Scientist: The target is a bacterial DUF3368 domain-containing protein: MPNPQVIVNTSPLLYLHQVGYLELLQRLYSQILTPPAVIEELAIGKNQGIDVPNIQAIEWISITLVKSVSLIPAIIDLGQGEAEVLALGLENPDSLLIFDDQLARRIADLYRLKYSGTLGVLVKAKQQGYLSSVAPVIAKLRHQGMWLTDKVVNDVLRLAGE

The starting binder is a nanobody: QLQLVESGGGLVQAGGSLRLSCTASGFGYLMGWFRQGPGKEREFVASIYVISGITYYADSVKGRFTISRDNAKNTLYLQMNSLKSEDTAVYYCAALVLRIGGGFSSTEYWGKGTRVTVSS

Structure prediction before any mutation:
Amino acid sequence: MPNPQVIVNTSPLLYLHQVGYLELLQRLYSQILTPPAVIEELAIGKNQGIDVPNIQAIEWISITLVKSVSLIPAIIDLGQGEAEVLALGLENPDSLLIFDDQLARRIADLYRLKYSGTLGVLVKAKQQGYLSSVAPVIAKLRHQGMWLTDKVVNDVLRLAGE
Amino acid sequence: QLQLVESGGGLVQAGGSLRLSCTASGFGYLMGWFRQGPGKEREFVASIYVISGITYYADSVKGRFTISRDNAKNTLYLQMNSLKSEDTAVYYCAALVLRIGGGFSSTEYWGKGTRVTVSS
């Protein structure tokens, strides 16, 4: 089957970069899309001293604007990156959205949009043979400050067959 | 506390041009223009991300309006060309400000508006 459009938010780009596995997105999906809000959020993080990827220099990442600005949700506690990713998902209903935010995931569920997250990328990468084990990468993610409960970690390890 | 002051509104003939300015007292990460015509709801016109410079436009103004900024003056502009009577409105400057304390969240700030009247 042809690869679906894959639209990635700030958090997965940031965390995968910080643990040295940003290239898994290329290996899994060949090309990914990200909206302007993500570029701005990464730039803000860089100005605060956070180690962020320079995604504008990465040729397999395309910056994609929302065409129907009215689709961008204005919801309290939803970040602008999540809002623009969801809007792109509504414009491209067969796409895969990659974000970690729980509110964004609930909204995607309401609209029957497909989504995954940072840990889902790792599991998929192992299933495709691009990653030998997810457990040590998850440990690095927690060390970098990604908030993961033991239940979530154990569920992900089970899905990965570890 | 962010304060936004619009200027540059006035009376202009259809087909003419006008430039609006918005001076901000502080920083937002997303700046924009909205407008409210007589008897209508406030509608989005244009926005710009402050660091990247990437812009969005409403379909009704694409190709006629240009949003821009001067970082040194912390000033937002809206260049309005080929004006139509339908562009008659009060134009509002708006800003989103990134909040500290987890994730990316924002607070909206609005100016008081500047009136644009386009006569035929």
């Amino acid at each position: 089957m042809p690869n679906p459009q894959v639209i990635v938010n700030t958090s997965p780009l940031l965390y995968l970069h910080q643990v040295g596995y940003l290239e898994l997105l290329q290996r899994l999906y060949s090309q990914i899309l990200t909206p302007p809000a993500v570029i701005e959020e990464l730039a803000i993080g860089k100005n605060q001293g956070i180690d962020v990827p320079n995604i504008q220099a990465i040729e397999w990442i395309s910056i994609t604007l929302v065409k129907s600005v009215s689709l961008i949700p204005a919801i309290i506690d939803l970040g602008q990156g999540e809002a623009e990713v969801l809007a792109l998902g509504l414009e491209n209903p067969d796409s895969l959205l990659i974000f970690d935010d729980q509110l964004a995931r609930r909204i995607a569920d309401l609209y029957r949009l497909k989504y995954s997250g940072t840990l889902g990328v790792l599991v998929k990468a192992k299933q495709q043979g691009y990653l030998s084990s997810v457990a040590p990468v998850i440990a690095k993610l927690r060390h970098q400050g990604m908030w993961l409960t033991d239940k979530v970690v154990n569920d992900v390890l089970r899905l990965a067959g570890e | 506390q962010l304060q936004l002051v619009e200027s540059g509104g006035g009376l202009v003939q259809a087909g003419g041009s006008l430039r609006l300015s918005c001076t901000a007292s502080g920083f937002g990460y997303l700046m924009g223009w909205f407008r409210q015509g007589p008897g209508k709801e406030r509608e989005f016109v244009a926005s710009i991300y402050v660091i990247s410079g990437i812009t969005y436009y409403a379909d009704s103004v694409k190709g006629r309006f240009t949003i821009s900024r001067d970082n040194a003056k912390n000033t937002l502009y809206l260049q309005m060309n080929s004006l139509k009577s339908e562009d008659t409105a009060v134009y509002y400057c708006a800003a989103l400000v990134l909040r500290i304390g987890g994730g990316f969240s924002s607070t909206e700030y609005w100016g008081k508006g500047t009136r644009v009247t386009v006569s035929s």

Numbering is sequential along each chain, with no antibody scheme. How does the binder sit?

Colleague: It lies against the target helix bearing P36, E40 and I44. Binder residues V50, I51 and S52 hydrogen-bond through their backbones to target E40, while binder Y49 and Y56 bond to target E84. All structures here, and all verdicts on binding, are computed rather than measured.

Scientist: How is the favourability of binding affected by V50L, S52A and Y56R together?

Colleague: It is predicted to drop sharply. In the parent, the best design so far, V50 and S52 bond to target E40, and Y56 to target E84 and the V66 backbone. The variant has no reliable placement. Losing the serine hydroxyl and tyrosine ring could explain that, but the trial doesn't separate the mutations.

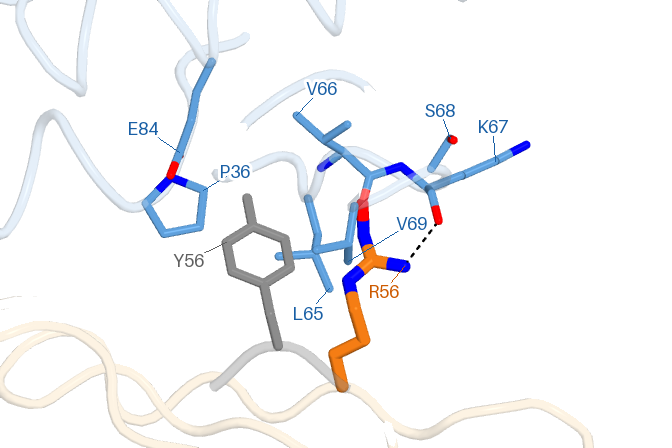
Y56R near target P36, V66 and E84, with the old side chain gray, the new one orange and target residues blue. Throughout, dashed lines are the polar contacts of just the one model drawn; the discussion ignores those that don't recur across predictions.

Scientist: Does V50S weaken binding?

Colleague: Yes, in the prediction it does. Valine and serine both bond to target E40 through the backbone, so the contacts don't explain the loss.

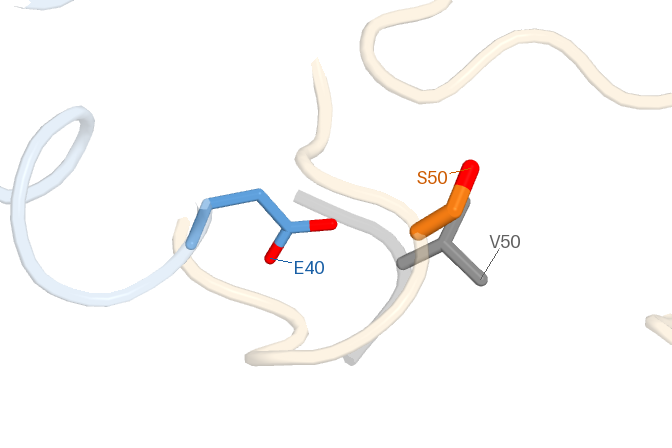
V50S beside target E40.

Scientist: Does L96R make this a better or a worse binder?

Colleague: Neither; predicted binding stays comparable. The leucine only grazes target Q80, whereas arginine hydrogen-bonds to it. Perhaps that bond just repays the cost of taking polar groups out of water. The starting design remains the parent.

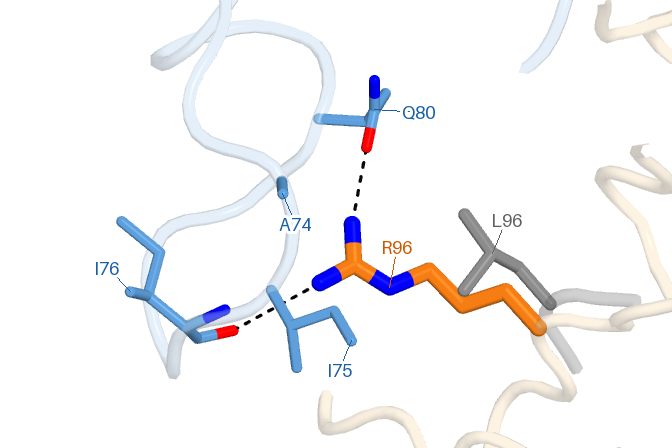
L96R near target I75, I76 and Q80.

Scientist: Suppose Y29M, R99D and S106Q were present. Would this become a poorer binder?

Colleague: No, a better one is predicted, and it becomes the parent. M29 keeps the tyrosine's contacts with target E40, I44 and Q80, and position 99 has no lasting contact either way. Unlike the shorter serine, Q106 reaches target G79 and bonds to the Q80 backbone. Elsewhere, binder Y49 gains a bond to target Q80, binder I100 meets target I44 and Q48, and binder F104 leaves target E41. Glutamine's reach may help, though no mutation can be credited alone.

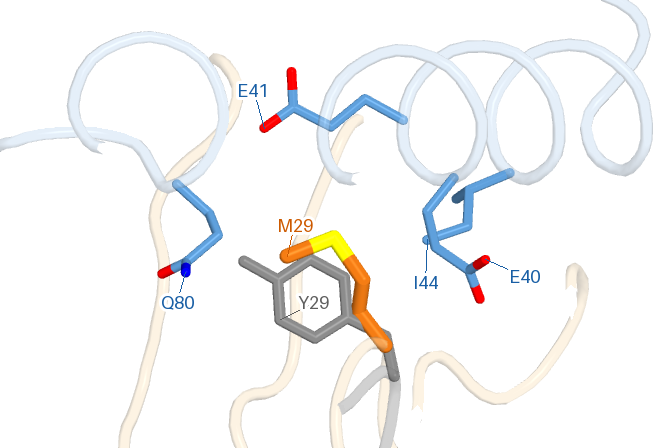
Y29M among target E40, E41, I44 and Q80.

Scientist: What does I100V do to affinity?

Colleague: It raises the predicted affinity and is carried forward. Isoleucine rests against target I44 and Q48; valine keeps those and adds G45 and I50. The smaller branched side chain probably settles closer to the helix, where glycine leaves room.

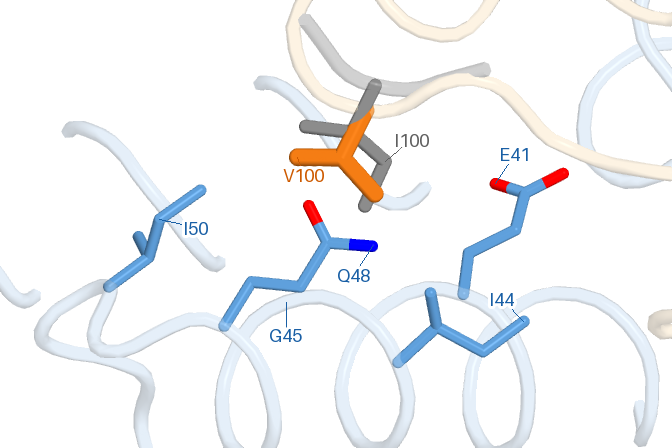
I100V among target I44, G45, Q48 and I50.

Scientist: How is binding affected by L30K, Y49M and I54L?

Colleague: It becomes far less favourable in the prediction. In the parent, L30 touches target Q80, and I54 touches target P36 and L65. Binder Y49 lies across target P36, A37, E40 and Q80 and bonds to E84. The variant cannot be placed with confidence. Methionine lacks the ring and hydroxyl, a plausible cause, but the new charge at 30 or altered branching at 54 may contribute.

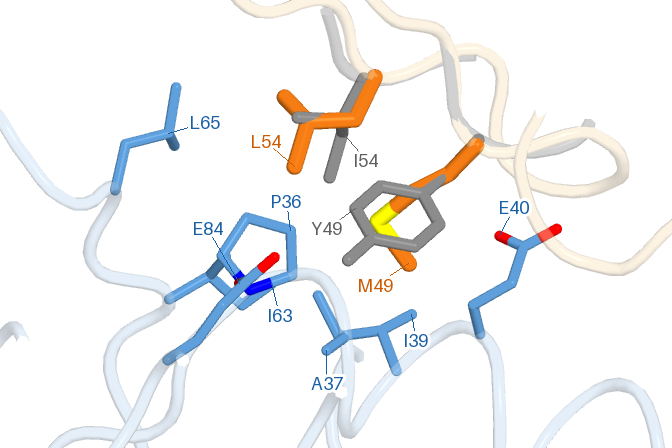
Y49M and I54L laid onto the parent's pose, near target P36, E40, L65 and E84.

Scientist: Do M29F and Y49W weaken binding?

Colleague: Yes, modelled binding is much weaker. The parent's M29 sits against target E40, I44 and Q80, and its Y49 bonds to target E84, but no dependable arrangement emerges for the variant. Tryptophan is aromatic, yet bulkier and without the hydroxyl, so it may not fit. The phenylalanine could also be costly.

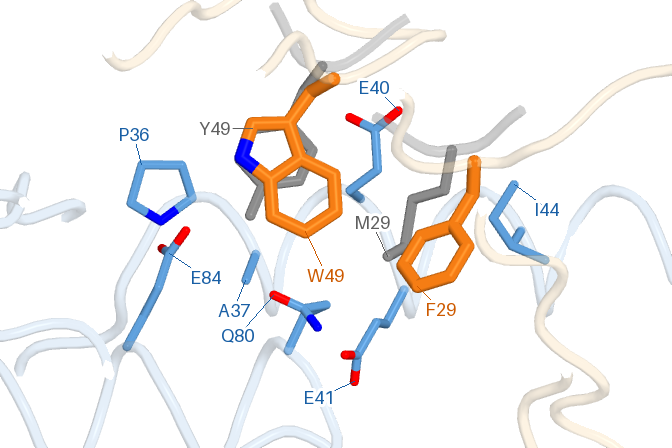
Y49W and M29F near target P36, E40, I44, Q80 and E84.

Scientist: Would Y49S alone give a better or a worse binder?

Colleague: A far worse one, by prediction, with no settled binding position. Serine keeps a hydroxyl, but is presumably too short to carry it to target E84 or to cover P36 and A37. This trial isolates position 49, and all the replacements tried there fit a need for tyrosine's particular shape and hydroxyl.

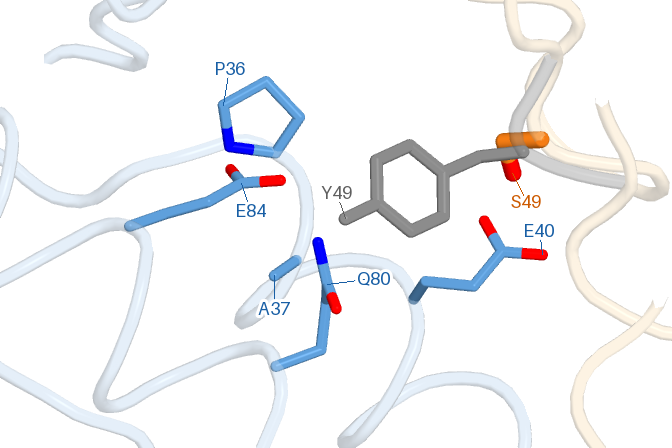
Y49S laid onto the parent's pose, near target P36, A37, E40, Q80 and E84.

Scientist: Suppose L96S were present. Would binding be poorer?

Colleague: Yes, it is expected to be much poorer. In this parent, leucine leans on target Q80, while serine makes no sustained contact. The position seems to need enough length to reach that glutamine.

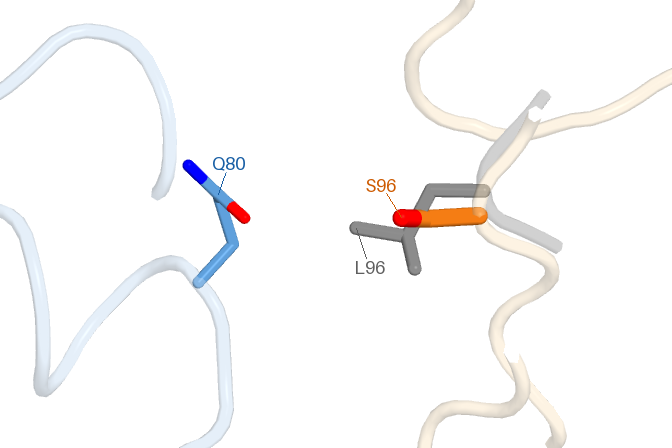
L96S beside target Q80.

Scientist: What do M29K, L30E and S52N do to affinity?

Colleague: They greatly lower the computed affinity. Binder M29 and L30 offer nonpolar surface to target Q80, with M29 also covering target E40 and I44, and binder S52 bonds to E40. The variant's placement is uncertain. Burying new charges may be expensive, and asparagine may not reproduce serine's bonding geometry, but these effects can't be told apart.

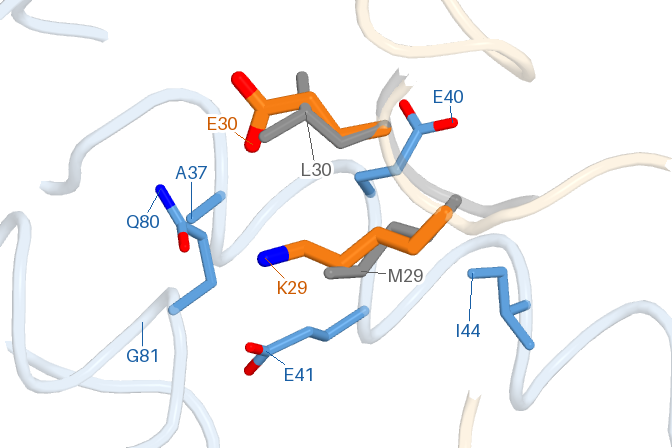
M29K and L30E laid onto the parent's pose, near target E40, I44 and Q80.

Scientist: How does the favourability of binding respond to I51V with G101S?

Colleague: It goes down in the prediction. V51 keeps the backbone bond to target E40 and the contacts with E40 and A43, but no longer reaches I44. Binder G101 brushes target Q48, whereas S101 has no persistent contact. Lost hydrophobic cover on the helix is a reasonable explanation, though glycine's flexibility may matter too.

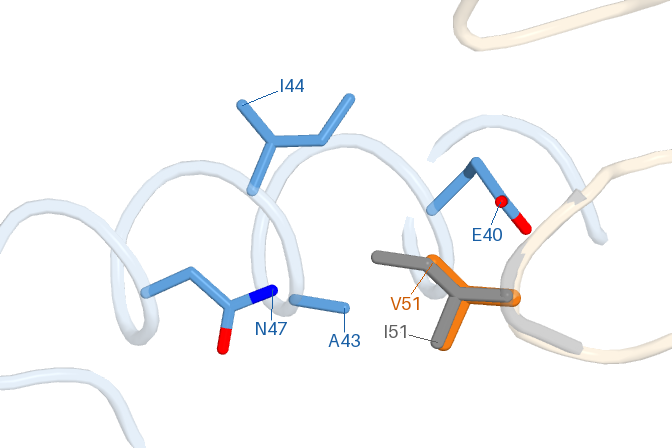
I51V near target E40, A43, I44 and N47.

Scientist: Does pairing M29F with V50S weaken binding?

Colleague: Yes, the predicted loss is large. F29 still meets target E40 and I44 but loses Q80, and S50 retains the backbone bond to target E40. Binder Y49 stops packing against target E84, while binder F104 picks up target L14. The rigid ring at 29 may shift the interface, but its share of the loss isn't isolated.

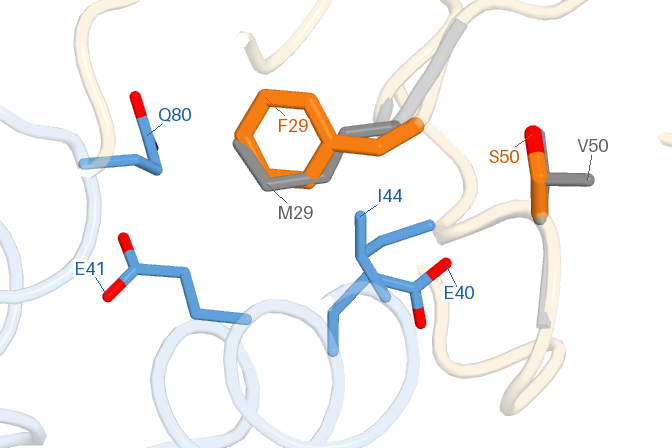
M29F and V50S near target E40, E41, I44 and Q80.

Scientist: Could you assess whether Y56R with F104H makes a better or a worse binder?

Colleague: A much worse one, as modelled. R56 keeps target L65, V69 and the bond to the V66 backbone, but loses the tyrosine's packing against P36, V66 and E84 and its bond to E84. An opposite charge evidently doesn't guarantee a salt bridge. Binder F104 rests on target E41, whereas H104 only skims other target residues, including L78 and G79. Binder Y49 also loses target Q80, and binder V100 loses target I44 and G45, although binder Q106 gains a bond to the target's L78 backbone. Either mutation could drive this rearrangement.

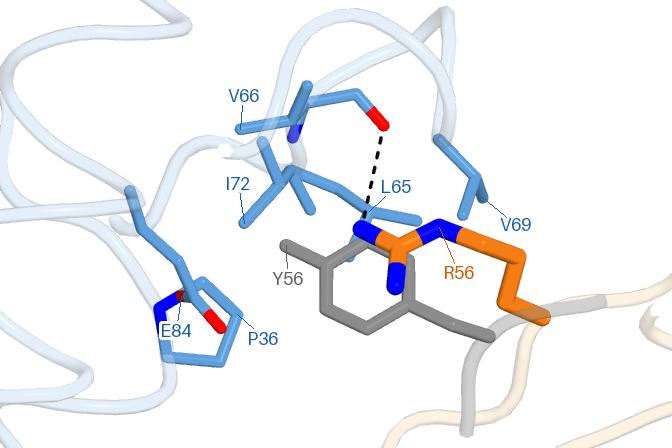
Y56R among target P36, L65, V66, V69 and E84.

Scientist: Suppose the binder carried S52H and L96V. Would it be poorer?

Colleague: Yes, far poorer in the prediction. The parent's S52 bonds to target E40 through both backbone and side chain, and its L96 touches target Q80. The variant finds no trustworthy orientation. Histidine may crowd the glutamate, valine may fall short of the glutamine, or both.

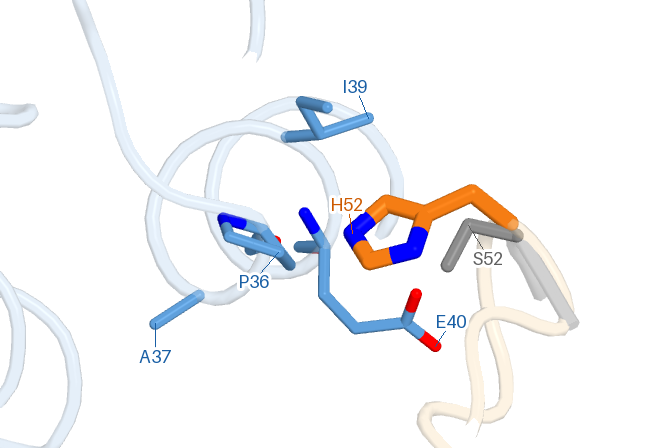
S52H laid onto the parent's pose, near target P36, A37, I39 and E40.

Scientist: What do V50S and L96R together do to affinity?

Colleague: They raise the predicted affinity, and both are kept. S50 preserves the backbone bond to target E40. Like leucine, R96 lies against target Q80, but it also hydrogen-bonds to Q80 and the L78 backbone, which suits a long side chain tipped with donors. Binder F27 gains target I44, binder F104 gains target L14, and binder Q106 bonds to target E41, while binder M29 loses target Q80. Separately, on the starting design, V50S hurts and L96R is neutral, so the gain may depend on their pairing, on the mutations adopted since, or on both.

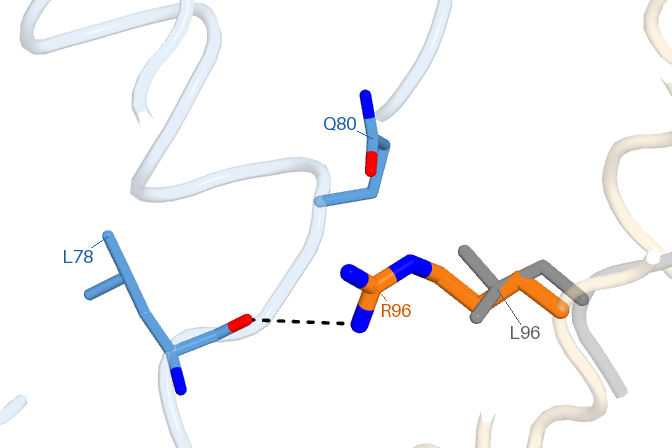
L96R beside target L78 and Q80.

Scientist: How is binding affected by I51T, T55F and R96Q?

Colleague: Its computed favourability falls steeply. In the parent, I51 covers target E40, A43 and I44, T55 scarcely meets target L65, and R96 bonds to target L78 and Q80. The variant has no convincing placement. Threonine offers less hydrophobic surface, phenylalanine adds bulk, and glutamine lacks arginine's reach and charge; any of these could contribute.

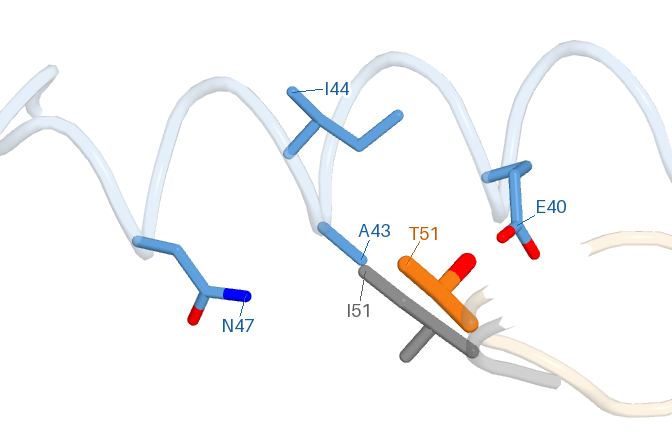
I51T laid onto the parent's pose, near target E40, A43, I44 and N47.

Scientist: Which design is best overall?

Colleague: The one carrying Y29M, V50S, L96R, R99D, I100V and S106Q. It is predicted to bind far better than the start, with a confidently modelled interface. Its sequence is: QLQLVESGGGLVQAGGSLRLSCTASGFGMLMGWFRQGPGKEREFVASIYSISGITYYADSVKGRFTISRDNAKNTLYLQMNSLKSEDTAVYYCAARVLDVGGGFSQTEYWGKGTRVTVSS

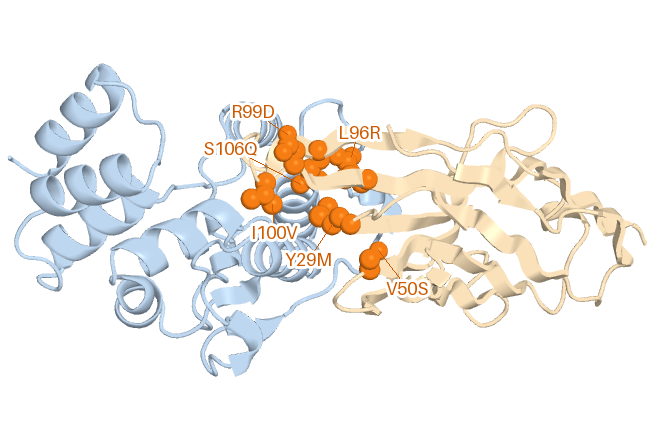
The whole final complex, with the target pale blue, the binder pale orange and side chains that differ from the start as orange spheres.

Scientist: What does this target want from a binder?

Colleague: The predictions favour neutral hydrogen-bond donors for target E40 and E84. The binder's backbone at 50 to 52 and the small S52 hydroxyl serve the former, while Y49 and Y56 serve the latter and spread their rings over the neighbouring surface. The evidence is most direct for Y49, since 52 and 56 change only alongside other positions.

Around target I44, they favour well-fitted hydrophobic side chains: binder M29, I51, L98 and V100, with F104 nearby against target L14 and E41. At target L78 to Q80, they favour long polar side chains that reach the backbone, as binder R96 and Q106 do, although arginine's benefit depends on context.

They argue against replacing either tyrosine or shortening 96 and, less certainly, against enlarging 52, trimming 51, or putting charges at 29 and 30. They also favour retrying a neutral or harmful mutation in a new combination once the surrounding interface has changed.